Reading an antibody interface with a Pseudomonas DJ-1/PfpI family protein

The starting design is an antibody Fv, made of a VH and a VL domain, set against a DJ-1/PfpI family protein from Pseudomonas aeruginosa. All structures and outcomes here are computed, and none has been tested experimentally.

Target sequence: MPEPRLIACLIYPDVMSLDVTGPLQVFASANVERQRQGLPPFYRIQVLGERSEAVPSSAGIRICADLAWRDCPPESLDTLLVPGGLGVEAQTRNADLLAWLKAAEPCIRQLGSVCS

Starting design: VH: EVQLQESGPSLVKPSQTLSLTCSVTGDSISSYAWSWIRKFPGNKLEYMGYITRRGDSNYHPSLKSRISITRDTSKNQHYLQLSSVTTEDTATYYCANVSAIYWGEGTLVTVSA VL: DIVLTQSPATLSVTPGDSVSLSCRASQSVSKILHWYQQKSHESPRLLIKYASSLESGIPSRFSGSGSGTDFTLSINSVETEDFGMYFCQQSLNRLYTFGGGTKLEIK

The two are predicted to dock like this:
């Protein structure tokens, strides 16, 4: 009956891959435990990028965005994770992204930055 | 389906506190951020303020000294309090979620002696 | 405060006409500008979010455009049910504001 909480993680070029995968694995592991109990998942996990495409991390691996952040309704988010990385400074100059984040902020239950 | 219902007095005397309740059915109020909006005679709208999903309130600067928006998740209600009212506070008061998808029907509050 | 100025204040049209309503912001709001309709004795209804995104259930004759400071709501072939008040609203910062409204009325 209740829909799973939407956990979104924003990615960008040169993101720190551990800041993405670490927190997301915690949410994913909670879903695995729910499945073992025969229950619906707690969370729906989405990786958001500038476009729905593979994004290079600073670790040399690529991480695929499930959806462009423009296409994610801000009001649908439960939790938004903003990981750190070498590319974060360039994102501070992305005015449309910053406007989207400001619009999302009141609707989010949990907003977090991840440092590594 | 999420439904919102405003309740409270329709007549308030000057200098008193206006207190309104928004009762929410169909989902938990912790799933949304909530706002109060009022329409004055003459069809002008004012966004009074909101409470975020985290419980932080933000108010229109002209109201900041007189307004309180709060919530009670156990009752699935959120509230507006507006102190020291004058006849200029006569308006139809609406509750809504911040994304403006769900609205109450509105309640007319008249401030007069 | 971000002031939103709507024009014209009143727009008189015949059903079937196509119209454009203007909203001008005192400073840039990027695309964080929304349009509402309010008919007599009804609550406001969200039509367009983020300047150009049509809300679910809203007829396709409504469309929005603009970015920064100048925004337009367009209604292609106005229907009798469209008469009423139209408001723009910005939510760029935490201090949301409405425009003064445009009344769309039958000629």

Numbering is sequential along each chain, not by an antibody scheme. Binder residues carry VH or VL, and unlabelled residues belong to the target.

VH A33, VH Y50 and VH T52 gather around the helical P106. In CDR-H2, VH R53 forms a salt bridge with D78 and VH R54 with E105, and both hydrogen-bond to nearby target backbone. VH S99 rests against E75, which pairs with VL K49. The VL loops lie across P74, D96, A99 and A103. Each trial mutates the baseline, the best design so far.

1. Bearing VH R54→Y/VL L92→D, the binder is predicted to bind the target less strongly. VH R54 pairs with E105 and hydrogen-bonds to the backbone of E105 and I108, while VL L92 leans on A99. The variant cannot be placed reliably, so its contacts are unknown. Losing a salt bridge and putting a charge beside alanine are both plausible costs.

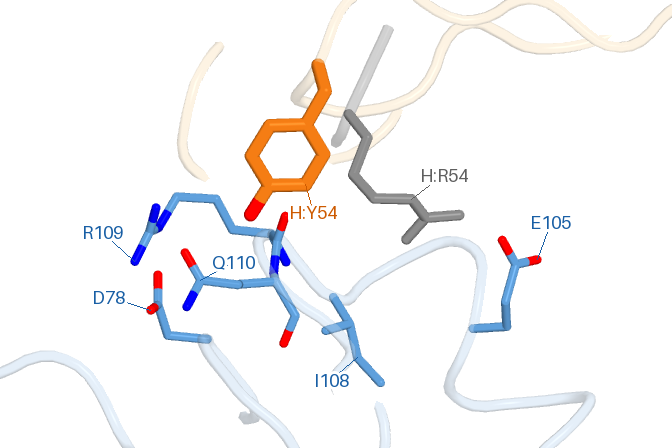
VH R54→Y laid onto the baseline pose near E105 and I108, with the old side chain gray, the new one orange and target residues blue. Each close-up shows one of several predicted models, with close polar atoms joined by dashes; the text counts only contacts that most of the models share.

2. According to the prediction, VH S31→N/VH S99→T makes the binder better at holding the target. VH 31, in CDR-H1, has no consistent contact before or after. VH 99, in CDR-H3, stays against E75, keeping its hydroxyl and adding a methyl group. The A103 contact passes from VL Y50 to VL I32. These small shifts do not clearly explain the gain. Both mutations enter the baseline.

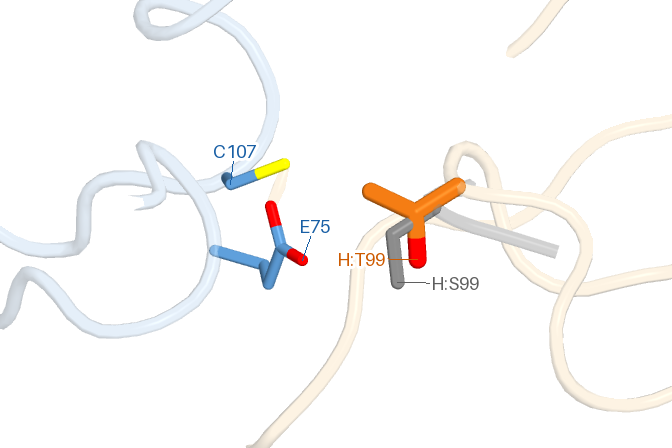
VH S99→T with target E75 and C107.

3. In simulations of the complex, the VH T52→S/VH V98→R/VL I32→T variant is predicted to bind more favorably than the baseline. VH V98 only grazes P106, but arginine at this CDR-H3 position lies along P106 and C107 and hydrogen-bonds to the backbone of K102 and A103. Its long stem and terminal donors plausibly suit a helix offering both nonpolar surface and carbonyls. VH S52 stays on P106, and VL T32 keeps A99 while trading A103 for D96. The pose shifts, bringing VH Y32 against E75 and breaking the VL K49 salt bridge. All three mutations are kept, with no way to divide the credit.

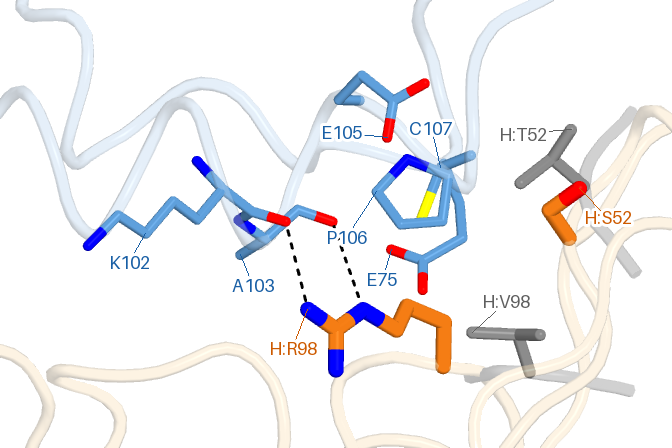
VH V98→R and VH T52→S with target K102, A103, P106 and C107.

4. VH N31→D/VH T99→S/VL K49→M on the binder: predicted binding is far down against the baseline. VH 31 remains peripheral. VH S99 still hydrogen-bonds to E75 but lacks threonine's packing against P74 and E75, and the framework position VL 49 loses its faint touch on R70. Elsewhere, VH R98 and VL R94 both let go of the K102 backbone. Gaining an aspartate and losing a lysine also makes the binder more negative near the acidic E75, so several causes are possible.

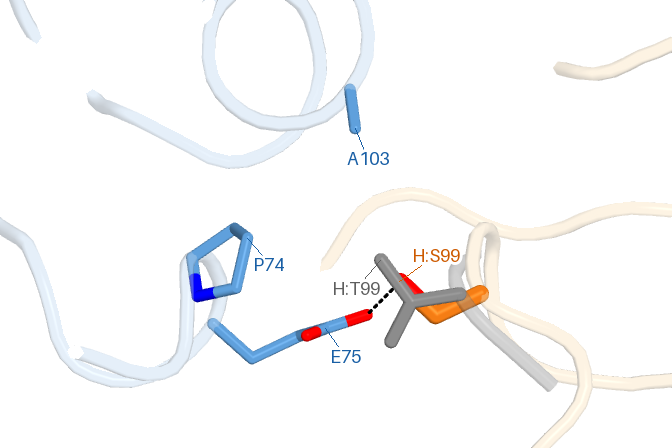
VH T99→S with target P74, E75 and A103.

5. In the model, VL T32→A/VL L92→Y/VL R94→T likely disfavors complex formation, and strongly so. Alanine at VL 32 no longer reaches D96 or A99, though tyrosine at VL 92 fits more closely against A99. In CDR-L3, VL R94 supplies a salt bridge to E105 and a hydrogen bond to the K102 backbone, whereas threonine merely brushes K102. The added aromatic contact seems too little to repay these losses.

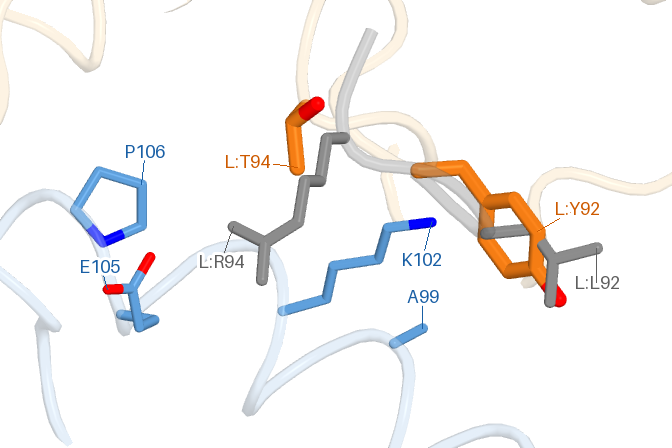
VL R94→T and VL L92→Y with target A99, K102 and E105.

6. With VH R54→Y/VL L92→I/VL R94→S, the modelled binder may well bind far less avidly. No dependable pose emerges. VL L92 is a marginal contact, but the two arginines both pair with E105, and neither tyrosine nor serine offers a positive charge. Leaving that glutamate without its partners is a reasonable explanation.

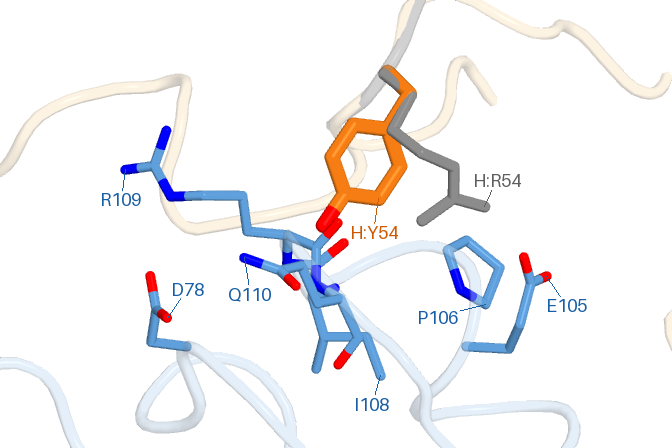
VH R54→Y laid onto the baseline pose near target E105, I108 and R109.

7. Bearing VH I101→R/VL K31→S, the binder is expected to bind with about unchanged strength. VH I101 has no lasting contact, while arginine reaches P73 and forms a salt bridge with E75. Meanwhile VH N97 loses its hydrogen bond to E75 and VH T99 its packing there, so the new bridge may simply replace existing interactions. VL 31 bonds to D96 through its backbone with either side chain. The baseline stands.

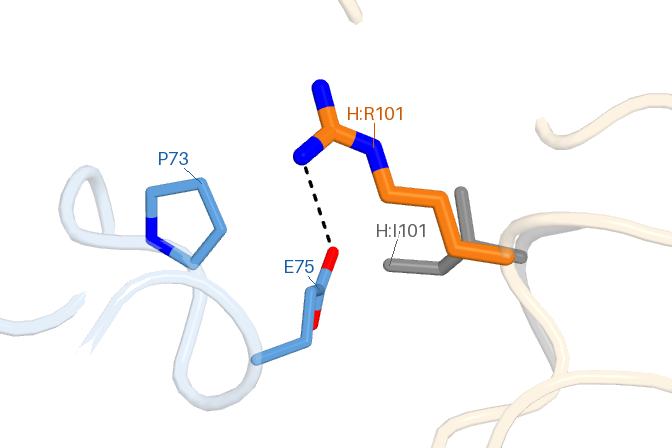
VH I101→R with target P73 and E75.

8. According to the prediction, VH R98→D/VL R94→T makes the binder much worse at holding the target. The complex is too uncertain to read. Both arginines bond to the K102 backbone in the baseline. Aspartate is short and cannot donate hydrogen bonds to carbonyls, and threonine cannot replace the salt bridge to E105, so both probably contribute.

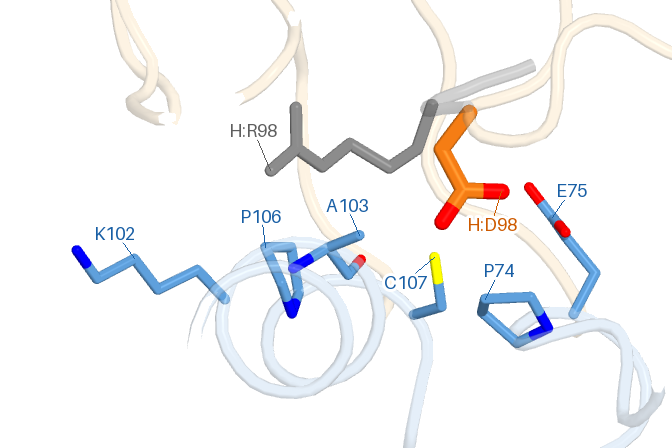
VH R98→D laid onto the baseline pose near target K102, A103, P106 and C107.

9. In simulations, the VL K49→I/VL Y96→L variant is predicted to bind far less favorably than the baseline. VL 49 skims R70 before and after, and VL 96 loses only a slight contact with A103. Such local changes hardly explain the drop. However, VH T99 leaves P74, VL T32 leaves D96, and VL R94 loses its bond to the K102 backbone, suggesting that the mutated residues help position their neighbors.

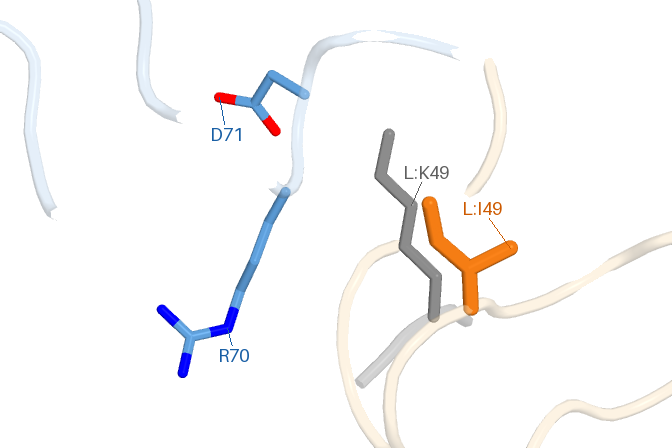
VL K49→I with target R70 and D71.

10. VH Y50→F/VH R98→W/VL R94→N on the binder: computed binding falls well below the baseline. VH F50 keeps the ring contact with P106. VH W98 covers A103, P106 and C107 and bonds to the A103 backbone, but not to that of K102. VL N94 gives up the E105 salt bridge and scarcely meets K102. Contacts with C107, P74 and D96 also slip elsewhere. Aromatic bulk apparently cannot make up for the lost polar anchors.

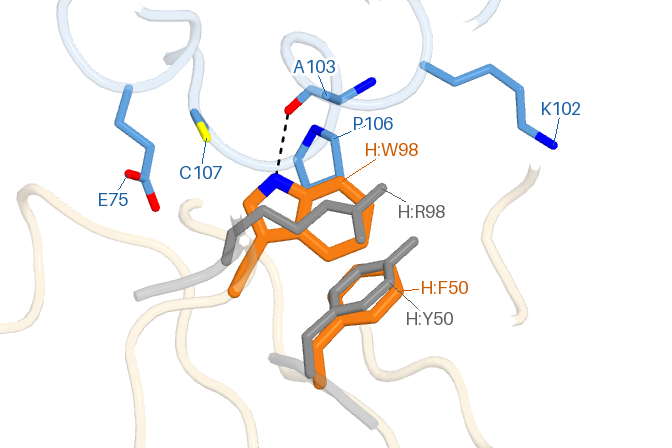
VH R98→W and VH Y50→F with target K102, A103, P106 and C107.

11. VH A33→W/VH R53→V likely disfavors complex formation by a wide margin. The prediction finds no convincing placement. VH A33 sits close against P106 and C107, where tryptophan may not fit. VH R53 stretches along C107, I108 and R109 and bonds to D78 and the L77 backbone, and valine has neither that reach nor the charge.

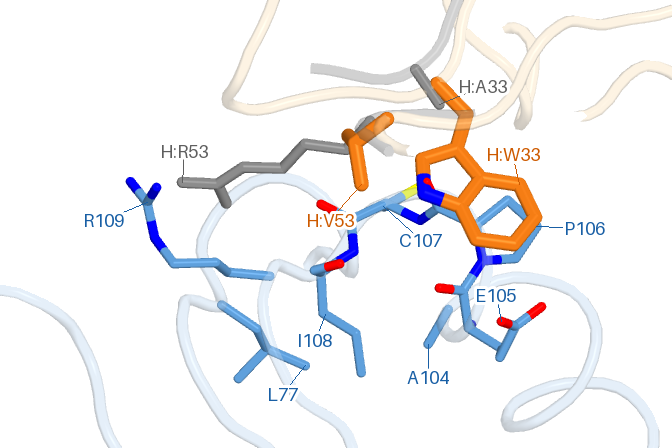
VH R53→V and VH A33→W laid onto the baseline pose near target L77, P106, C107 and I108.

12. With VH S57→T/VH R98→Y/VL K31→S, the modelled binder may well bind less avidly. VH 57 stays off the interface, and VL S31 preserves the backbone bond to D96. VH Y98 lies against A103, P106 and C107 but makes none of arginine's hydrogen bonds to the helix backbone. That loss is the likeliest cause, although contacts from VH A33, VH T99 and VL T32 also loosen.

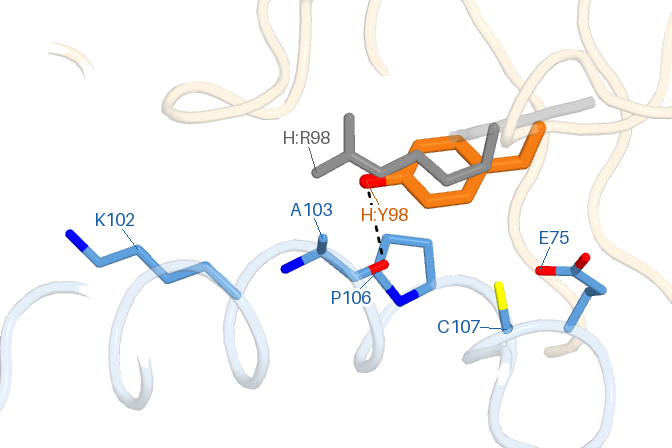
VH R98→Y with target K102, A103, P106 and C107.

13. Bearing VH S57→T/VL K31→S/VL S91→G, the binder is predicted to bind more strongly. The mutated positions keep their roles: VH 57 is out of contact, VL 31 bonds to D96 through its backbone, and VL 91 grazes A99. Nearby, VL T32 now hydrogen-bonds to D96 through both backbone and side chain, and VL L92 meets A95. VH T99 loses its packing against E75, and VL R94 its bond to the K102 backbone. Glycine may let the VL loops settle differently, but it is not tested alone. All three mutations join the baseline.

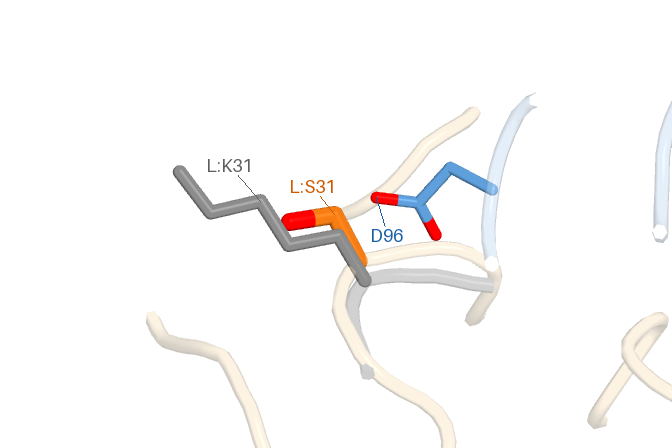
VL K31→S with target D96.

14. According to the prediction, VH S52→L/VH R53→W/VL Y50→A makes the binder far worse at holding the target. No pose can be trusted. Leucine may crowd P106, tryptophan cannot reproduce the salt bridge to D78, and alanine removes the CDR-L2 ring that lies against W69 and R70. Any of these could matter.

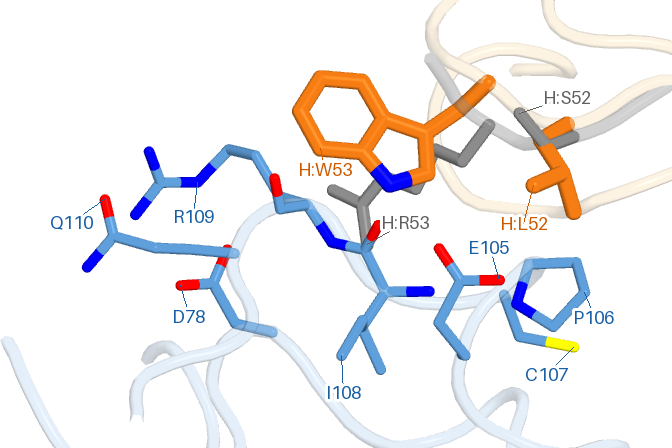
VH R53→W and VH S52→L laid onto the baseline pose near target D78, P106 and R109.

15. In simulations, the VH A33→M/VH R54→W/VL K49→H variant is expected to bind much less favorably than the baseline. Its position on the target is unresolved. VL K49 only borders R70 and D71. The more evident risks are a longer side chain beside P106 and C107, and the loss of the VH R54 bonds to E105 and the I108 backbone.

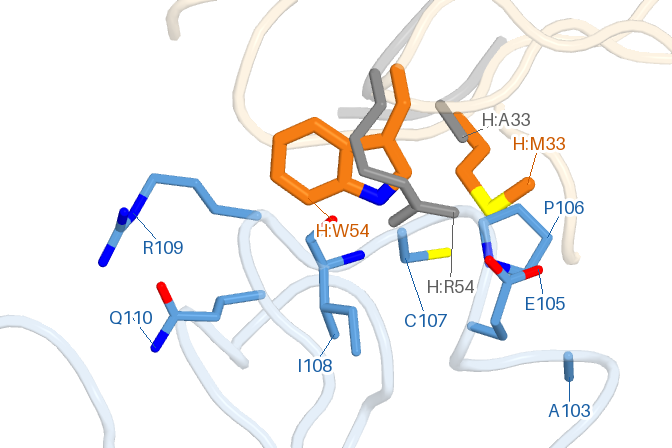
VH R54→W and VH A33→M laid onto the baseline pose near target E105, P106, C107 and I108.

16. VH R53→F/VL S30→I on the binder: predicted binding drops sharply from the baseline. There is no credible pose to inspect. Phenylalanine cannot pair with D78, and isoleucine lacks the hydroxyl with which VL S30 bonds to D96. Although VH R53 sits near the like-charged R109, its favorable contacts may outweigh that repulsion.

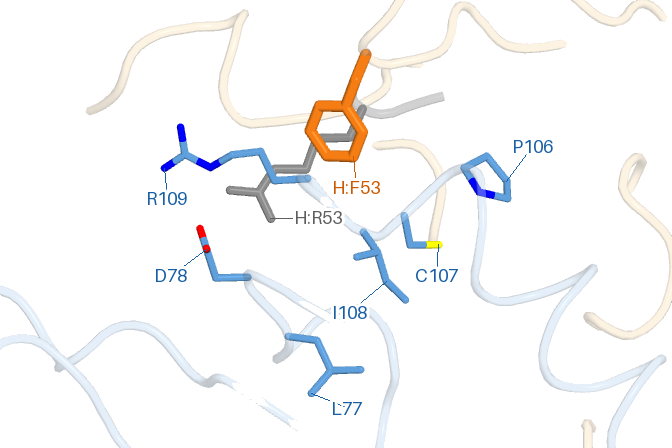
VH R53→F with target L77, D78, C107 and R109.

The best design overall comes from trial 13. It carries VH S31→N/T52→S/S57→T/V98→R/S99→T and VL K31→S/I32→T/S91→G. It has a confidently modelled interface and is predicted to bind far better than the start.

Final design: VH: EVQLQESGPSLVKPSQTLSLTCSVTGDSISNYAWSWIRKFPGNKLEYMGYISRRGDTNYHPSLKSRISITRDTSKNQHYLQLSSVTTEDTATYYCANRTAIYWGEGTLVTVSA VL: DIVLTQSPATLSVTPGDSVSLSCRASQSVSSTLHWYQQKSHESPRLLIKYASSLESGIPSRFSGSGSGTDFTLSINSVETEDFGMYFCQQGLNRLYTFGGGTKLEIK

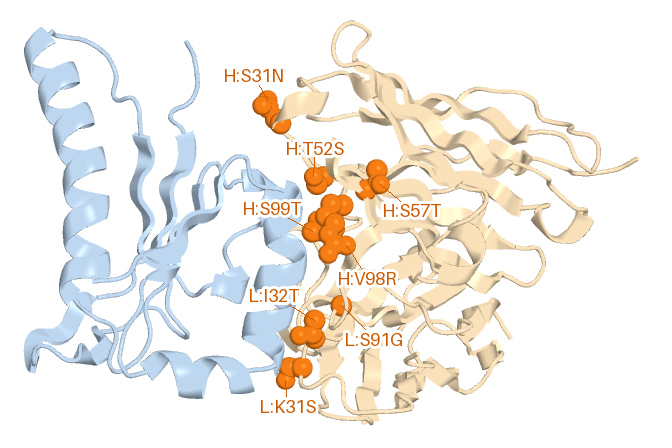
The whole final complex, with the target pale blue, the binder pale orange and side chains that differ from the start as orange spheres.

The predictions favor arginines around the target's K102 to R109 stretch: VH R53 for D78 and the L77 backbone, VH R54 and VL R94 for E105, and VH R98 for the K102 and A103 backbone. At P106 they favor small side chains at VH 33 and VH 52, beside the ring of VH Y50. Hydroxyl groups suit the other acidic sites, with VH T99 at E75 and VL S30 and VL T32 at D96, while VL Y50 covers W69 and R70.

The predictions argue against replacing those arginines with aromatic, short or acidic residues, against enlarging VH A33, and against assuming that lightly contacting residues such as VL K49 and VL Y96 are free to change. Because every trial combines mutations, these preferences are inferred from patterns across variants.